Client: What chemical problem does this site pose on ribosomal-protein-alanine N-acetyltransferase from Sphingomonadales?

Consultant: It mixes greasy side chains with acidic, basic and neutral polar ones. A binder has to cover the greasy parts while compensating any polar group it cuts off from water. Every structure and outcome I describe is computed, not measured.

Client: The target sequence is: MTPGLTLKTYEEGERNAMSDAMEIMGRAFDPAFGEAWTLPQLAGVMTMPGTWLTIARIDAAPVGFALVRSVLDECELLLLAVSPLWRGRGIGEALLLDSLRTARRRGITSMNLEVRASNTAIRLYEKAGFEYVHRRPGYYRGNDGQLHDALSFRIDMLR

The starting binder, 72 residues long, is: MSKKLRDFIKELLKSMFHFLLRFMQIFDKEDYPDDDDDDDPDYEEYEEIRQFFRALYKQFYEKAVKILKEDR

True or false: swapping the binder's phenylalanine 17 to asparagine and leucine 20 to alanine favors binding.

Consultant: False; predicted binding declines. In the starting binder's first helix, Phe17 rests against the target's Val45, Met48, Arg69 and Leu78, and Leu20 against Met48. The new design has no reliable placement, but both swaps remove greasy surface, which probably leaves that patch poorly covered.

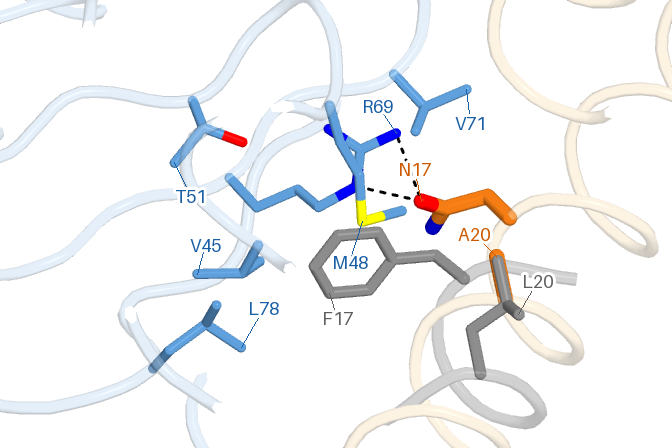
Phenylalanine 17 to asparagine and leucine 20 to alanine near the target's Val45, Met48 and Leu78, with old side chains gray, new ones orange and target residues blue. Throughout, dashed lines are the polar contacts of just the one model drawn; a bond that most other predictions lack is treated as absent in the text.

Client: Would arginine 22 to glutamate, glutamate 30 to threonine and lysine 58 to leucine be worth keeping?

Consultant: Not especially; predicted binding barely changes. Binder Arg22 only grazes the target's Tyr139, and neither Glu22 nor either residue at loop position 30 makes a lasting contact. On the second helix, Leu58 brushes the target's Pro49 where Lys58 leans on it. Small gains and losses elsewhere may cancel.

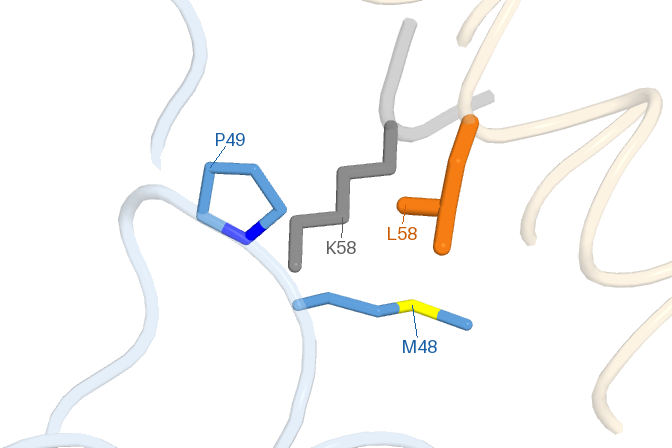
Lysine 58 to leucine beside the target's Met48 and Pro49.

Client: How do lysine 14 to arginine, phenylalanine 17 to histidine and leucine 68 to histidine look?

Consultant: Poor; modelled binding deteriorates, with no dependable pose. In the starting design, Lys14 forms a salt bridge with the target's Glu74, and Leu68, on the second helix, touches its Leu72. Polar histidines may suit the greasy contacts at 17 and 68 badly, but these swaps cannot be judged separately.

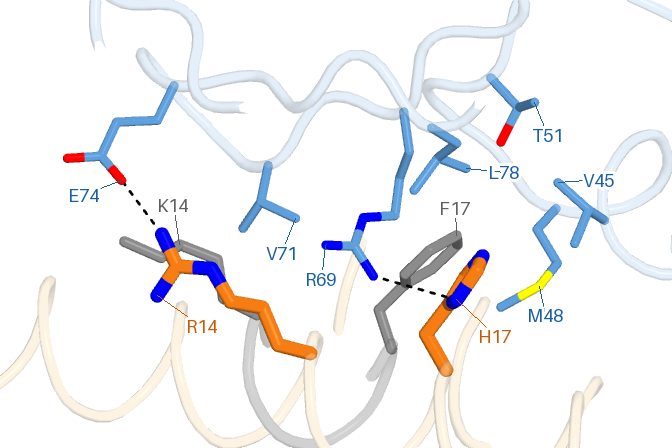
Phenylalanine 17 to histidine and lysine 14 to arginine near the target's Met48, Val71 and Glu74.

Client: How does glutamine 25 to histidine alter recognition of the target?

Consultant: Predicted recognition is essentially unchanged. Binder Gln25 skims the target's Trp37 and Gln41, and histidine skims just Gln41. Such a marginal position presumably has little at stake.

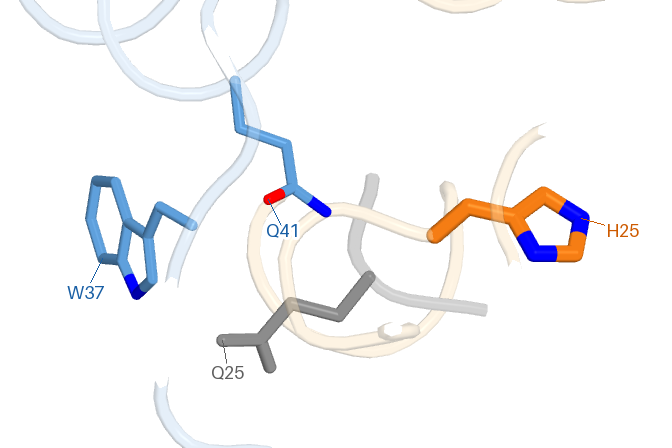
Glutamine 25 to histidine beside the target's Trp37 and Gln41.

Client: Do isoleucine 9 to valine, lysine 14 to glutamate and phenylalanine 17 to glutamate make a better or a worse binder?

Consultant: A much worse one, by prediction, with no trustworthy pose. Binder Ile9 has no regular contact to lose. However, Glu14 would face the target's acidic Glu74, and Glu17 would bring charge into the greasy patch. Either could be costly.

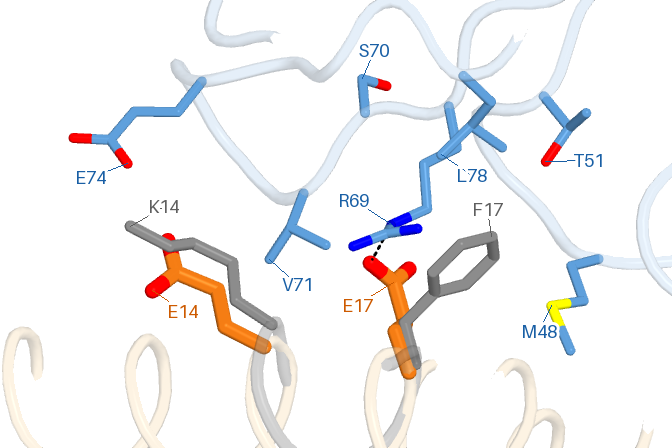
Phenylalanine 17 to glutamate and lysine 14 to glutamate near the target's Met48, Glu74 and Leu78.

Client: True or false: lysine 14 to leucine, arginine 22 to isoleucine and glutamate 30 to threonine favor binding.

Consultant: False; binding is expected to weaken, and the placement is uncertain. Binder positions 22 and 30 tolerate change in an earlier design, so suspicion falls on Leu14, which cannot pair with the target's Glu74. Ile22 could also contribute.

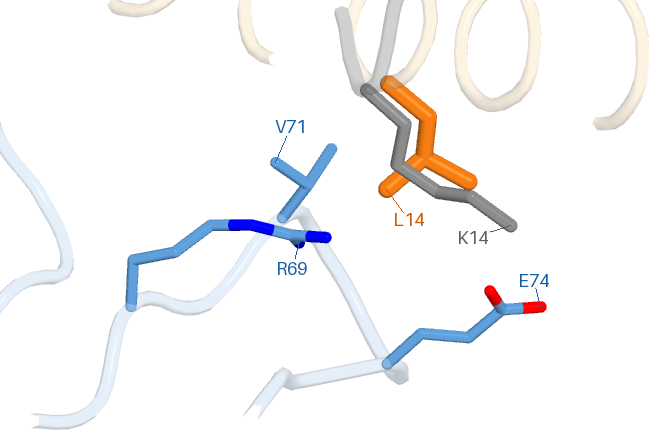
Lysine 14 to leucine near the target's Arg69, Val71 and Glu74.

Client: Would tyrosine 61 to lysine be worth adopting?

Consultant: No, predicted binding falls sharply. Tyr61, on the binder's second helix, lies against the target's Pro49 and Val71. With lysine alone changed, no convincing pose emerges, suggesting that a flexible, charged chain cannot replace the ring's broad surface.

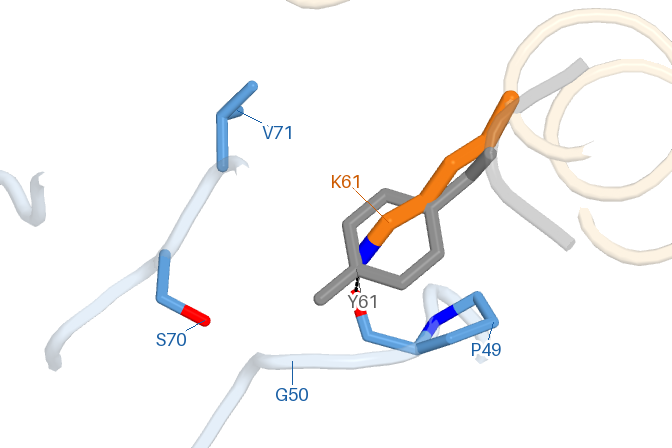
Tyrosine 61 to lysine near the target's Pro49, Ser70 and Val71.

Client: How do valine 65 to threonine and leucine 68 to phenylalanine look?

Consultant: Promising: modelled binding improves. Binder position 65 only brushes the target's Leu72 either way, while Phe68 keeps the Leu72 contact and reaches Asp73. Binder Tyr61 also gains a hydrogen bond to the target's Ser70. The larger ring may cover this loop better, though neither swap is isolated. Both carry forward in the best design so far.

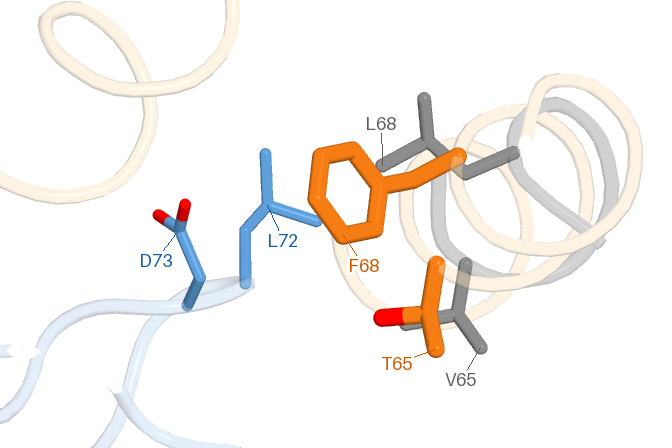
Leucine 68 to phenylalanine and valine 65 to threonine beside the target's Leu72 and Asp73.

Client: How do glutamine 25 to glutamate, tyrosine 32 to phenylalanine and lysine 58 to arginine alter recognition?

Consultant: Hardly at all, in the prediction. Binder position 25 still touches the target's Gln41, and loop position 32 stays out of contact. Arg58 keeps the target's Pro49, adding a salt bridge to its Glu12 and a hydrogen bond to its Thr47 backbone. Exposed polar contacts compete with water, which may explain why they bring no advantage.

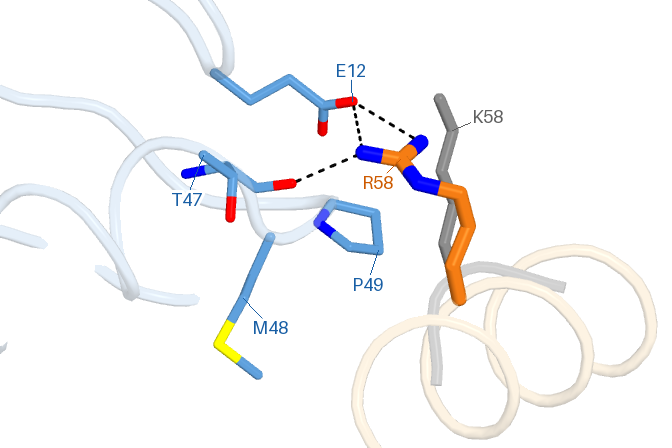
Lysine 58 to arginine with the target's Glu12, Thr47 and Pro49.

Client: Does phenylalanine 68 to tyrosine make a better or a worse binder?

Consultant: Neither; the two are predicted to be comparable. Tyrosine keeps the contact with the target's Leu72 but loses Asp73, so covering Leu72 seems to matter more. Phe68 stays.

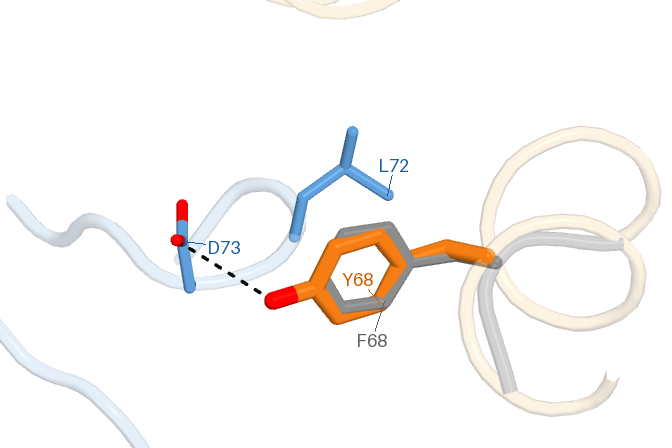
Phenylalanine 68 to tyrosine beside the target's Leu72 and Asp73.

Client: True or false: methionine 24 to lysine favors binding.

Consultant: False; computed binding is about the same. Met24, late in the binder's first helix, lies against the target's Gly44 and Met48, whereas lysine finds no lasting partner. That packing appears dispensable.

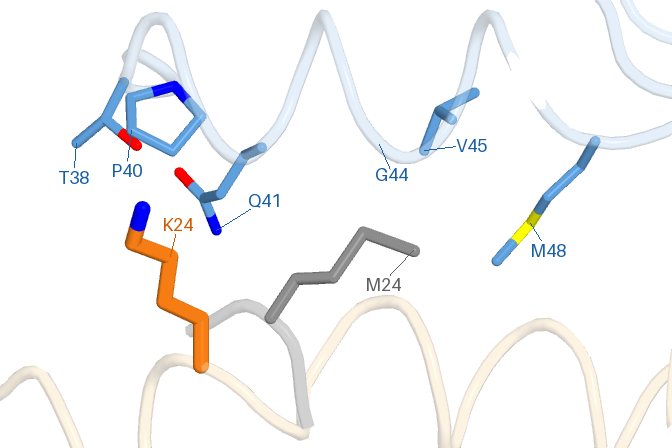
Methionine 24 to lysine near the target's Gln41, Gly44 and Met48.

Client: Would lysine 14 to arginine, by itself, be worth keeping?

Consultant: Yes, predicted binding improves. Lys14 touches the target's Val71 and pairs with Glu74. Arg14 instead lies along the target's Arg69 and bridges to Glu76 and Glu114. Its broad charged head can engage several acids, apparently outweighing the nearby positive charges of Arg69 and Arg136. It joins the best design so far, and its earlier setback now points toward the accompanying histidines.

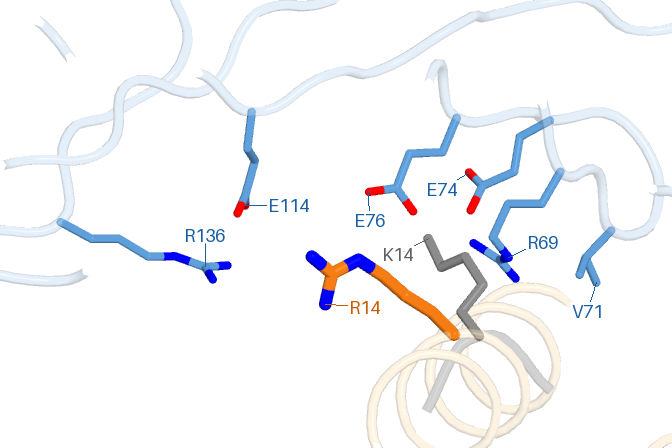
Lysine 14 to arginine among the target's Arg69, Glu74, Glu76, Glu114 and Arg136.

Client: How do aspartate 7 to arginine, lysine 10 to isoleucine and arginine 54 to leucine look?

Consultant: Promising: binding is expected to improve. Binder Asp7 has no steady partner, but Arg7 pairs with the target's Glu74. Ile10 still rests on the target's Leu72 and Glu74, giving up lysine's salt bridge to Asp73, which binder Arg6 takes over. Leu54, on the second helix, trades a hydrogen bond with the target's Thr47 for packing against Met48. Charges and greasy surfaces both seem better matched, though the credit cannot be divided. All three carry forward.

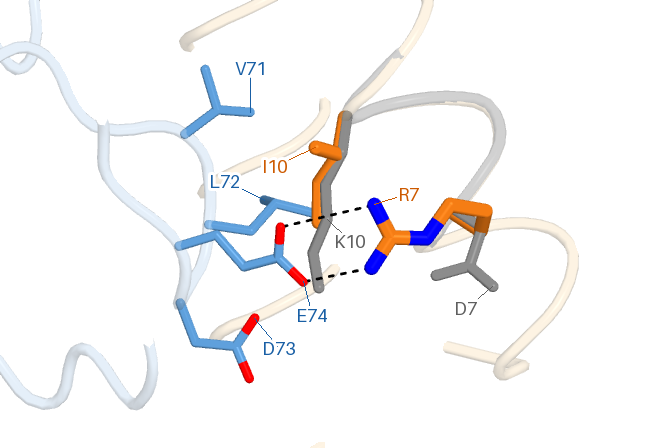
Lysine 10 to isoleucine and aspartate 7 to arginine beside the target's Leu72, Asp73 and Glu74.

Client: How do glutamate 11 to arginine, phenylalanine 17 to leucine and methionine 24 to glycine alter recognition?

Consultant: Predicted recognition worsens greatly. Binder position 11 has no steady contact either way. Leu17 retains the target's Met48, Arg69 and Leu78 but misses Val45, and Gly24 gives up methionine's packing on the target's Gln41 and Gly44. Binder Arg7 and Leu20 lose contacts too. Leucine may underfill the patch, and glycine may loosen the helix.

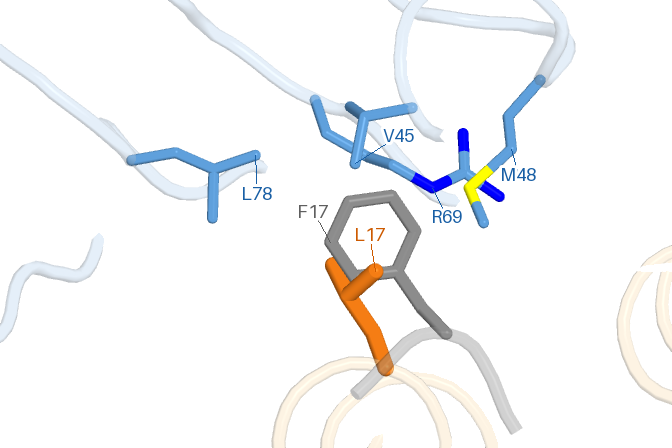
Phenylalanine 17 to leucine among the target's Val45, Met48, Arg69 and Leu78.

Client: Is the binder better or worse with methionine 24 to leucine?

Consultant: Neither; it stays comparable in the model. Leucine covers the target's Gln41 and Gly44 as methionine does. Like lysine, it favors a helix, which may be all this position needs. Met24 stays.

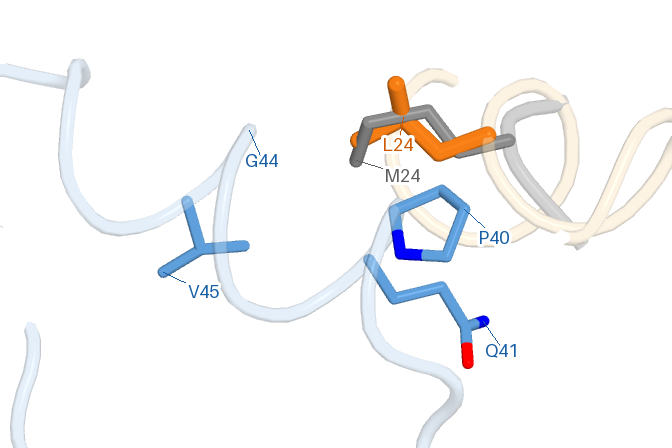
Methionine 24 to leucine beside the target's Gln41 and Gly44.

Client: True or false: arginine 14 to lysine and phenylalanine 17 to tyrosine favor binding.

Consultant: False; predicted binding drops steeply. Lys14 loses the bridges to the target's Glu76 and Glu114, and binder His18 loses its hydrogen bond to Glu76. Tyr17 keeps the ring's contacts and adds a hydrogen bond to the target's Thr51. Undoing arginine plausibly explains part of the drop, but the added hydroxyl may also fit poorly.

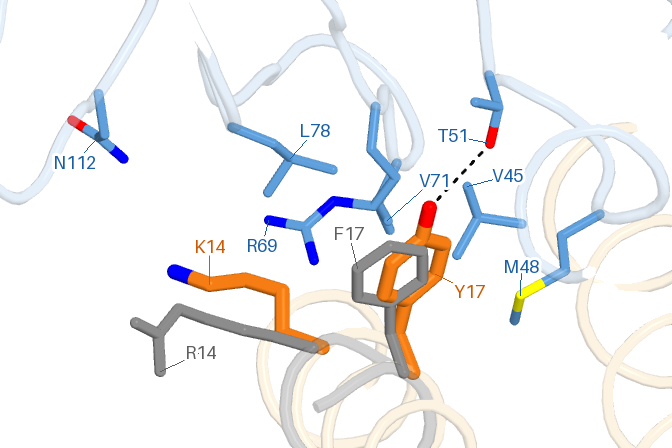
Phenylalanine 17 to tyrosine and arginine 14 to lysine near the target's Met48, Thr51, Arg69 and Val71.

Client: Would leucine 21 to histidine and tyrosine 57 to alanine be worth adopting?

Consultant: No, computed binding declines severely, leaving no credible pose. Leu21, on the binder's first helix, sits against the target's Trp37 and Gln41, while Tyr57, on the second, covers its Met48 and Pro49. One swap adds polarity and the other removes a ring, so either could undermine the packing.

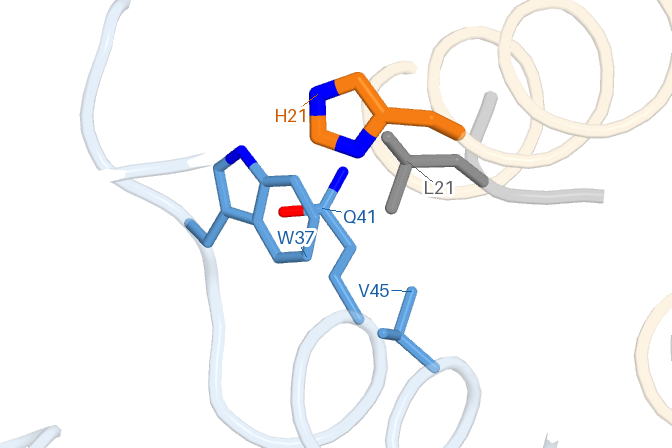
Leucine 21 to histidine near the target's Trp37, Gln41 and Val45.

Client: Which design is best overall?

Consultant: The one combining Arg7, Ile10, Arg14, Leu54, Thr65 and Phe68. It is predicted to bind far better than the start, with a confidently modelled interface.

Its sequence is: MSKKLRRFIIELLRSMFHFLLRFMQIFDKEDYPDDDDDDDPDYEEYEEIRQFFLALYKQFYEKATKIFKEDR

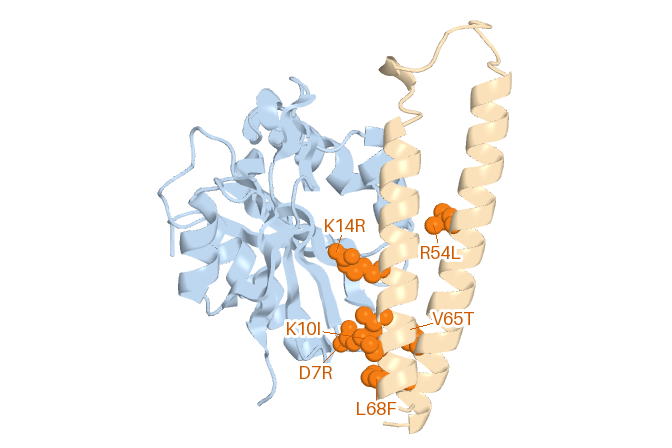
The whole final complex, with the target pale blue, the binder pale orange and side chains that differ from the start as orange spheres.

Client: So what does this target want from a binder?

Consultant: The predictions favor a greasy core with positive charge alongside. Binder Phe17 covers the target's Val45, Met48 and Leu78, supported by Leu20, Leu54 and Tyr57 around Met48, and Leu21 at Trp37. Binder Tyr61 spans the target's Pro49 and Val71, while Ile10 and an aromatic ring at 68 cover its Leu72. Arginine at 14 suits the target's Glu76 and Glu114, and arginines at 6 and 7 meet its Asp73 and Glu74. Single swaps most directly support Arg14 and Tyr61.

Binder positions 24, 25 and 58 appear more forgiving. The predictions argue against lysine at 61, losing the positive charge at 14, and shrinking the core side chains or making them polar. Every design replacing Phe17 fares worse, although always with other swaps present.